# Reshaping a minibinder's interface with ADP-heptose synthase

A tyrosine on one helix of ADP-heptose synthase offers its broad ring to an 82-residue helical minibinder. Around it, the target presents leucines and glutamates, an arginine on another helix, and a largely polar loop. All structures and outcomes here are computed predictions, and none comes from an experiment.

Target sequence: MSRQFVTEAVMMAIYGQLLIPKTPVEYIVPYTTILELYELRESSEPLMNIPDDDQHVKAKIGELIAYFEQPLNQKKIRRCLNVPWAKSPAILLGEQAQITVINSVDNASYGETFDPIETELLLTSQRLKIPILTDQFEMIHRIIDGGIPVTVYDIDDFEFAMEEESFRRSH

Starting binder: MDEADELIEELEEDGIPDSVFEDEEARERFISRFVDIMEAYLESGAQPGLARFLFRMKGWAAQSPQRSAVLNEAFEELAERR

Computed backbone of the complex, before any changes:
Amino acid sequence: MSRQFVTEAVMMAIYGQLLIPKTPVEYIVPYTTILELYELRESSEPLMNIPDDDQHVKAKIGELIAYFEQPLNQKKIRRCLNVPWAKSPAILLGEQAQITVINSVDNASYGETFDPIETELLLTSQRLKIPILTDQFEMIHRIIDGGIPVTVYDIDDFEFAMEEESFRRSH
Amino acid sequence: MDEADELIEELEEDGIPDSVFEDEEARERFISRFVDIMEAYLESGAQPGLARFLFRMKGWAAQSPQRSAVLNEAFEELAERR
């Protein structure tokens, strides 16, 4: 019933609209992207071009970390560690948004063209047959140029899909 | 975690050759150390330390399919001990 997207955990901090989709959505995130939140919080490098936006996103990263560190959510996330490719139970982000953490592995598979997190996103998308949601246009271009058989949504694609689904359900 | 820092340092400083992981005994020692460290973090709930350790291990594993395979095996062993 829920639309599903493979994405990075940090996308929830950058794009607040992902927490309040018009129709039910499940975000599947590789566990490595949860770990990345800690690196991003401590980094002095900006995530956003505008300093006020950058401060806002880093504050949201801190809120995500605190939310995932709540005991019930930690217990859920740790269930993905049962074996490679295991999934956590759903963690609620809001009335119509949930996140599932997956223990993605084999992050050297696309290492000539994609970094470890990009590789995990590709492998997870291919394994589950679920599109990738990303705002990284350079990654999208490399996927297209390489002919990699995954479906990719940018934020505009996501918004359009949510509007289309909302219209379908109401009519 | 001193044990986590020690393992990371060994992997990054010595550049353990991939042929060591073809030796079953060496692979089992690595896996056992990894699992011991993970269980300590999971038991203590020290999430920032766990995150730093695993992110570094993921970076190490990304350098070759052979390293990724050993890390996969280590996750399977972690599951068996839990």
């Amino acid at each position: 019933m829920s639309r599903q997207f493979v994405t990075e955990a940090v996308m929830m901090a950058i794009y607040g609209q992902l927490l309040i989709p018009k129709t039910p959505v499940e975000y599947i995130v590789p566990y490595t992207t949860i770990l990345e939140l800690y690196e991003l919080r401590e980094s002095s490098e900006p995530l956003m071009n505008i300093p006020d936006d950058d401060q806002h996103v880093k504050a949201k990263i801190g809120e995500l970390i605190a939310y995932f560190e709540q005991p019930l959510n930690q217990k859920k996330i740790r269930r993905c560690l049962n074996v490679p490719w295991a999934k956590s139970p759903a963690i609620l982000l809001g009335e119509q948004a949930q996140i599932t953490v997956i223990n993605s592995v084999d992050n050297a598979s696309y290492g000539e063209t994609f970094d470890p997190i990009e590789t995990e996103l590709l492998l997870t998308s291919q394994r589950l047959k679920i599109p990738i949601l990303t705002d990284q246009f350079e990654m999208i271009h490399r996927i297209i140029d390489g002919g990699i058989p995954v479906t990719v949504y940018d934020i505009d694609d996501f918004e359009f899909a949510m509007e289309e689904e909302s219209f379908r359900r109401s009519h | 975690m001193d044990e986590a820092d020690e393992l990371i340092e060994e992997l990054e400083e010595d550049g353990i050759p991939d042929s060591v992981f073809e030796d079953e005994e060496a692979r089992e020692r690595f896996i056992s150390r990894f699992v011991d460290i993970m269980e300590a973090y999971l038991e203590s709930g020290a999430q920032p330390g766990l995150a730093r350790f695993l992110f570094r291990m993921k970076g190490w594993a990304a350098q070759s399919p052979q390293r990724s395979a050993v890390l996969n095996e280590a996750f399977e062993e972690l599951a068996e001990r839990r």

At the start, the binder's fourth helix lies along target Leu35 and the tyrosine, Tyr38, and extends Lys58 toward target Glu120. Its fifth helix meets target Pro84, Val105 and Asp106, while its third brings Leu42 against target Arg78. Each trial makes one or more swaps in the incumbent, the best binder so far, and is judged against it.

## The fifth helix and its neighbours

Trial 1 makes the swap F75Y on the fifth helix, where Phe75 rests against target Leu81 and Pro84. The variant ranks far lower, and the starting design stays. The model finds no convincing placement for it, so there are no new contacts to inspect. Tyrosine adds only a hydroxyl, which may be costly to bury against nonpolar side chains without a hydrogen-bond partner.

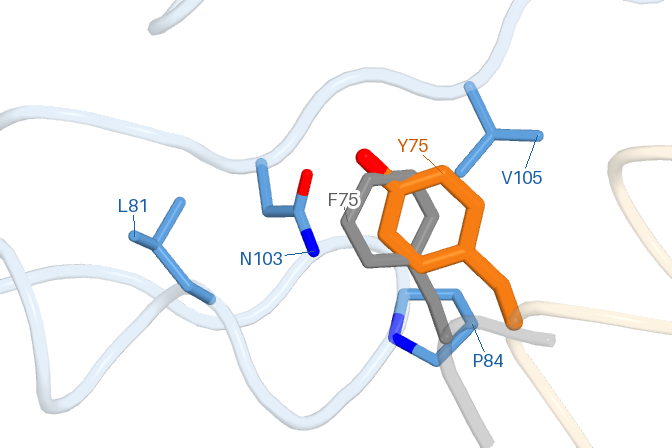
F75Y beside target Leu81, Pro84, Asn103 and Val105, with the old side chain in gray, the new one in orange and target residues in blue. These views use one predicted model apiece and draw its polar contacts as dashes; the description keeps to bonds found in a majority of the models.

Trial 2 combines A51F and A79L. Binder Ala51 sits against target Leu35 and Tyr38, and binder Ala79 against target Asn82 and Val83. The pair comes out far behind, with no reliable pose, and is dropped. Alanine lets helices approach closely, so either larger side chain could be holding the surfaces apart.

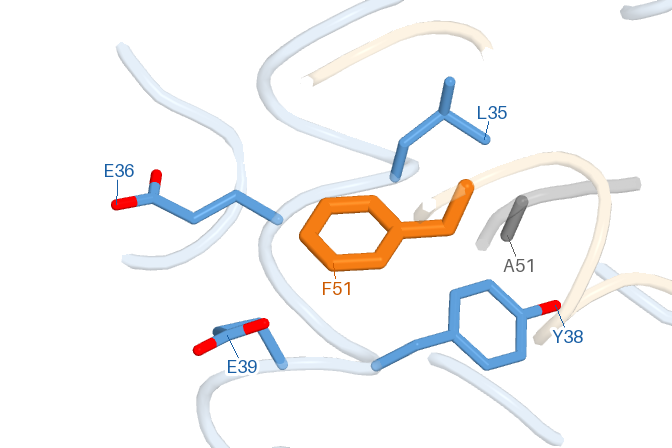
A51F with target Leu35, Glu36, Tyr38 and Glu39.

Trial 3 pairs P65R with R82E. Pro65, early in the fifth helix, grazes target Ala108, while the binder's terminal Arg82 brushes target Arg78, Leu81 and Asn82. These swaps are expected to hurt, and neither is kept. Arg65 only skims the target's polar loop, Glu82 finds no steady partner, and binder Lys58 and Ala62 lose their backbone hydrogen bonds to target Asn107. Placing an acid near target Arg78 might look attractive, but a mobile chain end may not hold it still enough for a salt bridge.

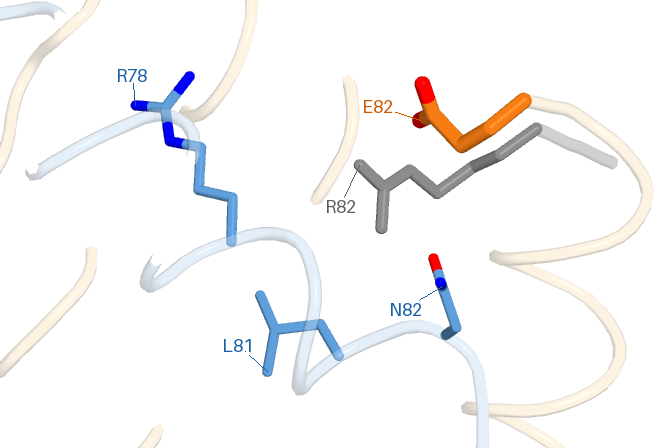
R82E with target Arg78, Leu81 and Asn82.

Trial 4 makes D2S and F75L. Binder Asp2 has no lasting contact with the target, whereas Phe75 lies on target Leu81 and Pro84. This design ranks higher and becomes the incumbent. Neither new side chain holds a steady contact. Elsewhere, binder Lys58, Pro65 and Ser68 settle against target Leu35, Ala108 and Asn107, respectively, although hydrogen bonds to target Ser104 and Asn107 disappear. The contacts do not clearly explain the gain, and neither swap can be credited alone.

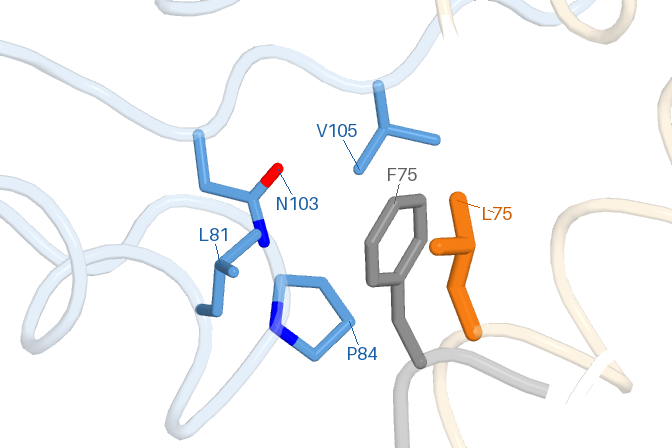
F75L with target Leu81, Pro84, Asn103 and Val105.

Trial 5 tries A51F with P65K, replacing the alanine against target Leu35 and Tyr38 and the proline against target Ala108. By the model, the variant is far less likely to bind, so the incumbent stands. The binder shifts: Phe51 now meets target Thr32, Leu35, Glu36, Glu39 and Ile117, while Lys65 hardly reaches the target. Binder Arg52 gains a salt bridge to target Glu39, but binder Leu42 and Gln47 lose contacts with target Arg78. The ring may be making room for itself at the expense of the original fit, though losing the proline could also matter.

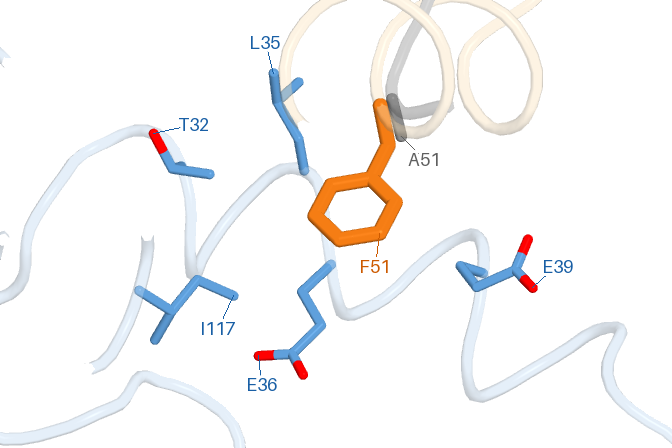
A51F with target Thr32, Leu35, Glu36, Glu39 and Ile117, the old binder laid onto the new pose.

Trial 6 changes the fifth helix with P65W, S68N and E76L. Pro65 leans on target Ala108 and Ser68 on target Asn107, while Glu76 just reaches target Pro84. The combination falls far behind in the prediction and is discarded. Leu76 does pack against the target proline, but Trp65 and Asn68 make only glancing contact with the polar loop, and binder Lys58 leaves target Leu35. A large ring with little to cover probably contributes little, although the effects of these swaps cannot be separated.

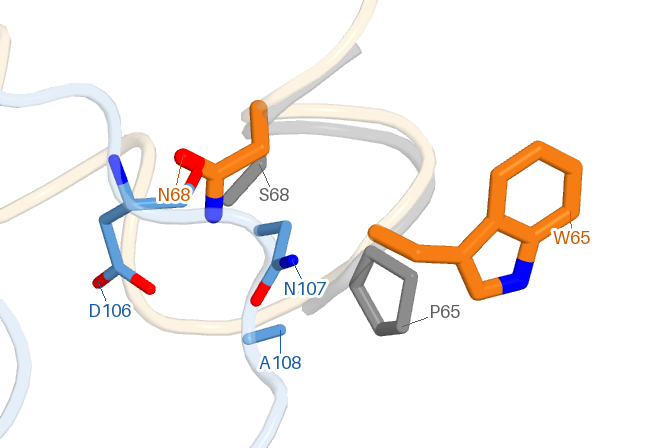
S68N and P65W with target Asp106, Asn107 and Ala108.

## The fourth helix and the target's helical face

Trial 7 makes the single swap Q47K. Binder Gln47 lies against target Glu69 and Gln74 and hydrogen-bonds to target Gln74 and Arg78. The variant ranks far lower and is set aside. Lys47 keeps the packing but loses the hydrogen bonds, and binder Leu42 no longer packs against target Arg78. A glutamine amide can both donate and accept hydrogen bonds. Lysine can only donate, and its positive charge probably repels the arginine despite the glutamate nearby.

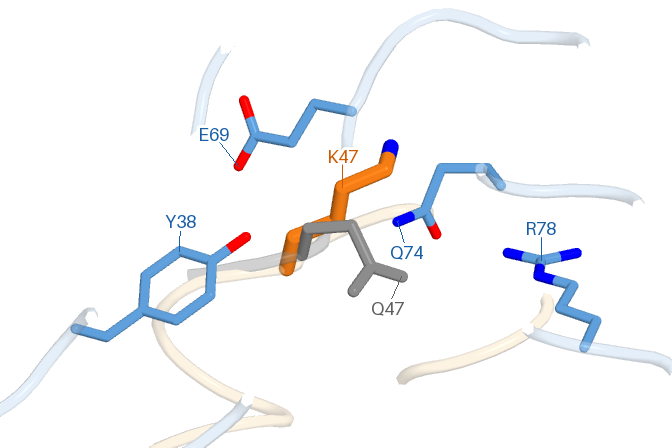
Q47K with target Tyr38, Glu69, Gln74 and Arg78.

Trial 8 brings together F55L, L75F and A79G. Binder Phe55 spans target Thr32, Leu35, Glu36 and Glu39; binder Leu75 has no steady partner; and binder Ala79 now only brushes target Leu81 and Asn82. The design comes out ahead, and all three swaps carry forward alongside D2S.

Leu55 covers a smaller patch, target Leu35 and Glu39, while the restored Phe75 and the new Gly79 touch the target lightly. Binder Leu42 gains target Leu81, binder Leu50 gains target Leu35, and binder Lys58 recovers its hydrogen bond to the backbone of target Ser104. Some packing by binder Gln47 and Lys58 is lost. Smaller residues at 55 and 79 may let the helices seat better, but no swap is isolated here.

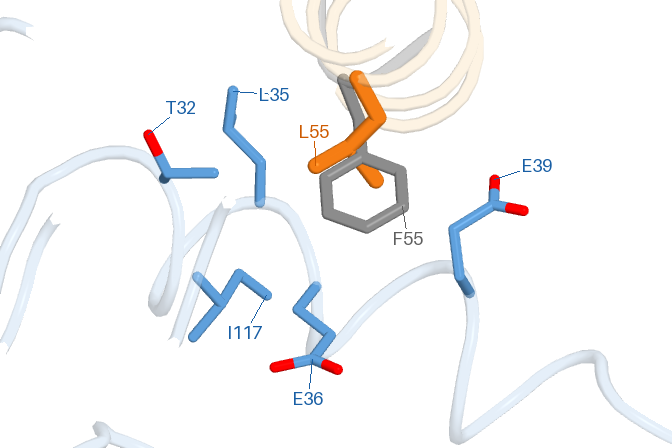
F55L with target Thr32, Leu35, Glu36, Glu39 and Ile117.

Trial 9 introduces L42Q and L55E. Binder Leu42 rests on target Arg78 and Leu81 and hydrogen-bonds to that arginine through its backbone, while binder Leu55 covers target Leu35 and Glu39. The pair is expected to hurt greatly and is not kept. No dependable pose emerges. Both swaps make nonpolar contact points polar, and Glu55 would also bring negative charge close to target Glu36 and Glu39. Either effect could account for the drop.

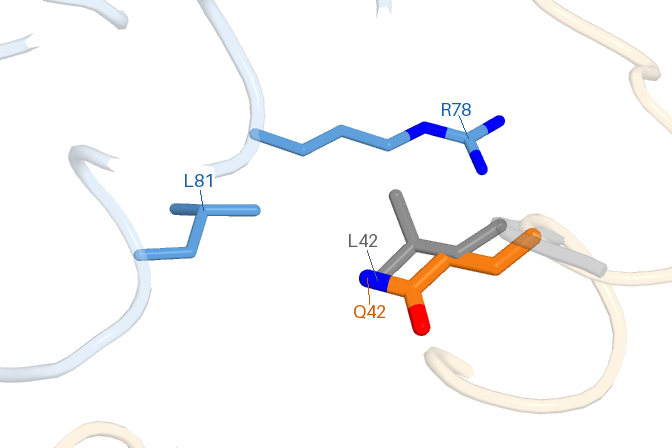
L42Q with target Arg78 and Leu81, the variant laid onto the earlier design's pose.

Trial 10 couples R52Q with K58L. Binder Arg52 only grazes target Glu39. Binder Lys58 forms a salt bridge with target Glu120 and hydrogen-bonds to target Thr32 and the backbone of target Ser104. The variant ranks far below the incumbent, which stays, and the model cannot place it with confidence. Leucine can replace none of the lysine's polar interactions, making K58L the likelier cause, though R52Q also removes a positive charge near an acidic surface.

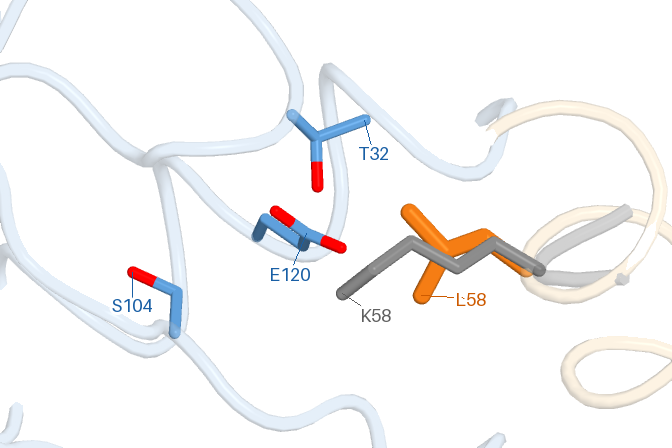
K58L with target Thr32, Ser104 and Glu120, the variant laid onto the earlier design's pose.

Trial 11 tests L54F alone, where binder Leu54 sits against target Tyr31 and Leu35. The prediction is about level, and the incumbent keeps its leucine. Phe54 retains both partners and adds target Thr32, but binder Lys58 loses its hold on that threonine and binder Leu55 slips off target Leu35. The ring seems to trade contacts with its neighbours for no net benefit.

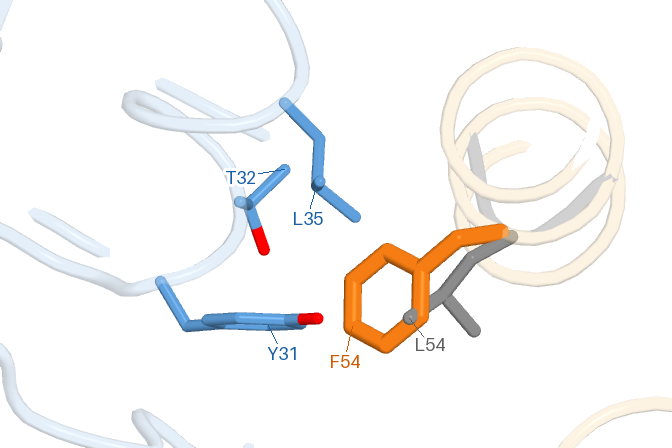
L54F with target Tyr31, Thr32 and Leu35.

Trial 12 tests L54M, replacing the same leucine against target Tyr31 and Leu35. This variant is more likely to bind, by the model, and takes over as the incumbent. Met54 packs against target Leu35 alone, and binder Leu55 and Lys58 give up the same contacts as with phenylalanine. This time, however, there are gains at the polar loop: binder Ala62 meets target Asn107, binder Ser68 hydrogen-bonds to that residue's backbone, and binder Asn72 hydrogen-bonds to target Asp106. Flexible, unbranched methionine may keep a nonpolar contact while letting the binder settle toward the loop.

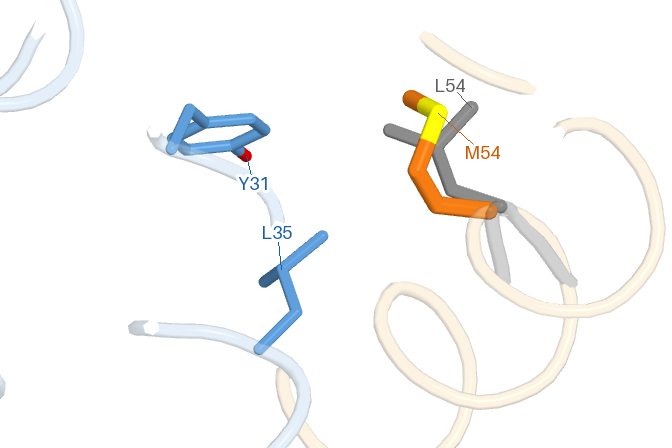
L54M with target Tyr31 and Leu35.

## The polar loop and the arginine flank

Trial 13 joins K58N and P65V. Binder Lys58 still links target Glu120 and the backbone of target Ser104, and binder Pro65 lightly touches target Ala108. The design comes out far behind, lacks a credible pose and is dropped. Asparagine is polar but uncharged, and probably too short to reach the lysine's partners. Valine may separately disturb the start of the fifth helix.

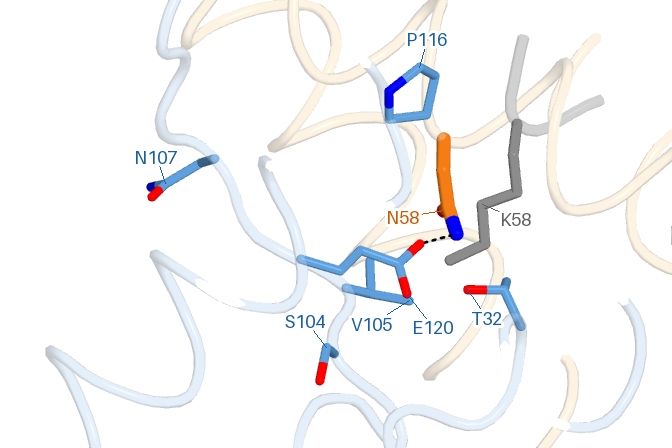
K58N with target Thr32, Ser104, Val105, Asn107, Pro116 and Glu120.

Trial 14 makes P65A by itself, at the proline that skims target Ala108. It ranks far lower, so the proline stays. Ala65 has no steady contact, and the binder shifts on the target. Losing so faint a contact hardly explains the result. More plausibly, proline's ring restricts the backbone where the fifth helix begins and helps set its direction. That would fit the other swaps at this position, all of which appear in lower-ranked designs.

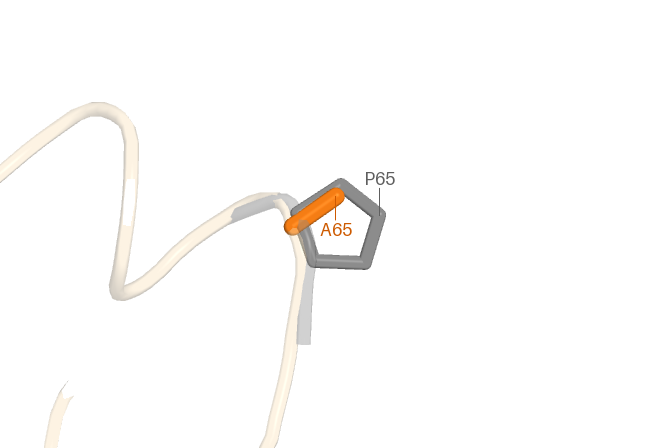
P65A, the old binder laid onto the new pose, with no target residue close enough to be drawn.

Trial 15 makes L42W on the third helix, where Leu42 lies against target Arg78 and Leu81 and its backbone hydrogen-bonds to the arginine. The swap is expected to hurt substantially, and the incumbent remains. Trp42 touches both partners but loses the hydrogen bond. Some contacts return along the fourth helix, yet binder Leu50 leaves target Leu35, and binder Ser68 and Asn72 lose hydrogen bonds to the backbone of the target's loop. The bulky indole may tilt the binder enough to disturb distant contacts.

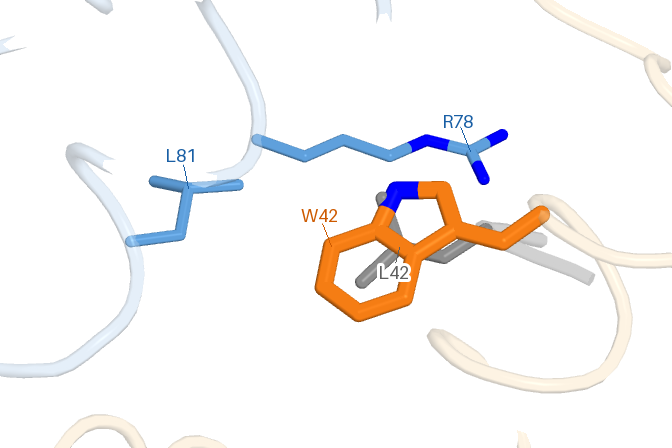
L42W with target Arg78 and Leu81.

## The interface as a whole

The best design is the one from trial 12, which ranks far higher than the start and has a confidently predicted interface. It carries D2S, L54M, F55L and A79G, with position 75 back at phenylalanine.

Final binder: MSEADELIEELEEDGIPDSVFEDEEARERFISRFVDIMEAYLESGAQPGLARFMLRMKGWAAQSPQRSAVLNEAFEELGERR

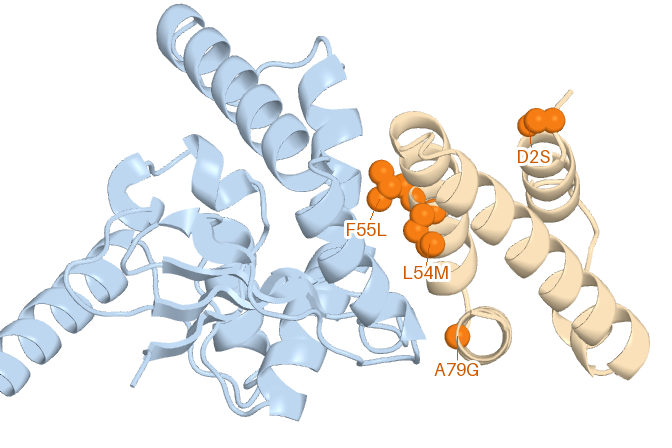
The whole final complex, with the target in pale blue, the binder in pale orange and side chains that differ from the start as orange spheres.

Against target Leu35, Tyr38 and Glu39, the predictions favor a nonpolar binder face of modest bulk: Pro48, Leu50, a small Ala51, a flexible Met54 and Leu55. Beside target Arg78, they favor leucine at binder position 42 and a neutral amide at 47. At the polar loop, they favor a long, positive Lys58 that reaches target Glu120 and Ser104, with binder Ser68 and Asn72 hydrogen-bonding to target Asn107 and Asp106. Binder Phe75 covers target Pro84, Asn103 and Val105, although leucine there also appears in an improved design. Binder Pro65 seems to matter for backbone shape more than for contact.

Single swaps argue against tryptophan at binder position 42, lysine at 47, alanine at 65 and tyrosine at 75. With less certainty, since the evidence comes from combined swaps, the predictions also disfavor a large ring at 51, polar replacements at 42 and 55, and the loss of lysine at 58.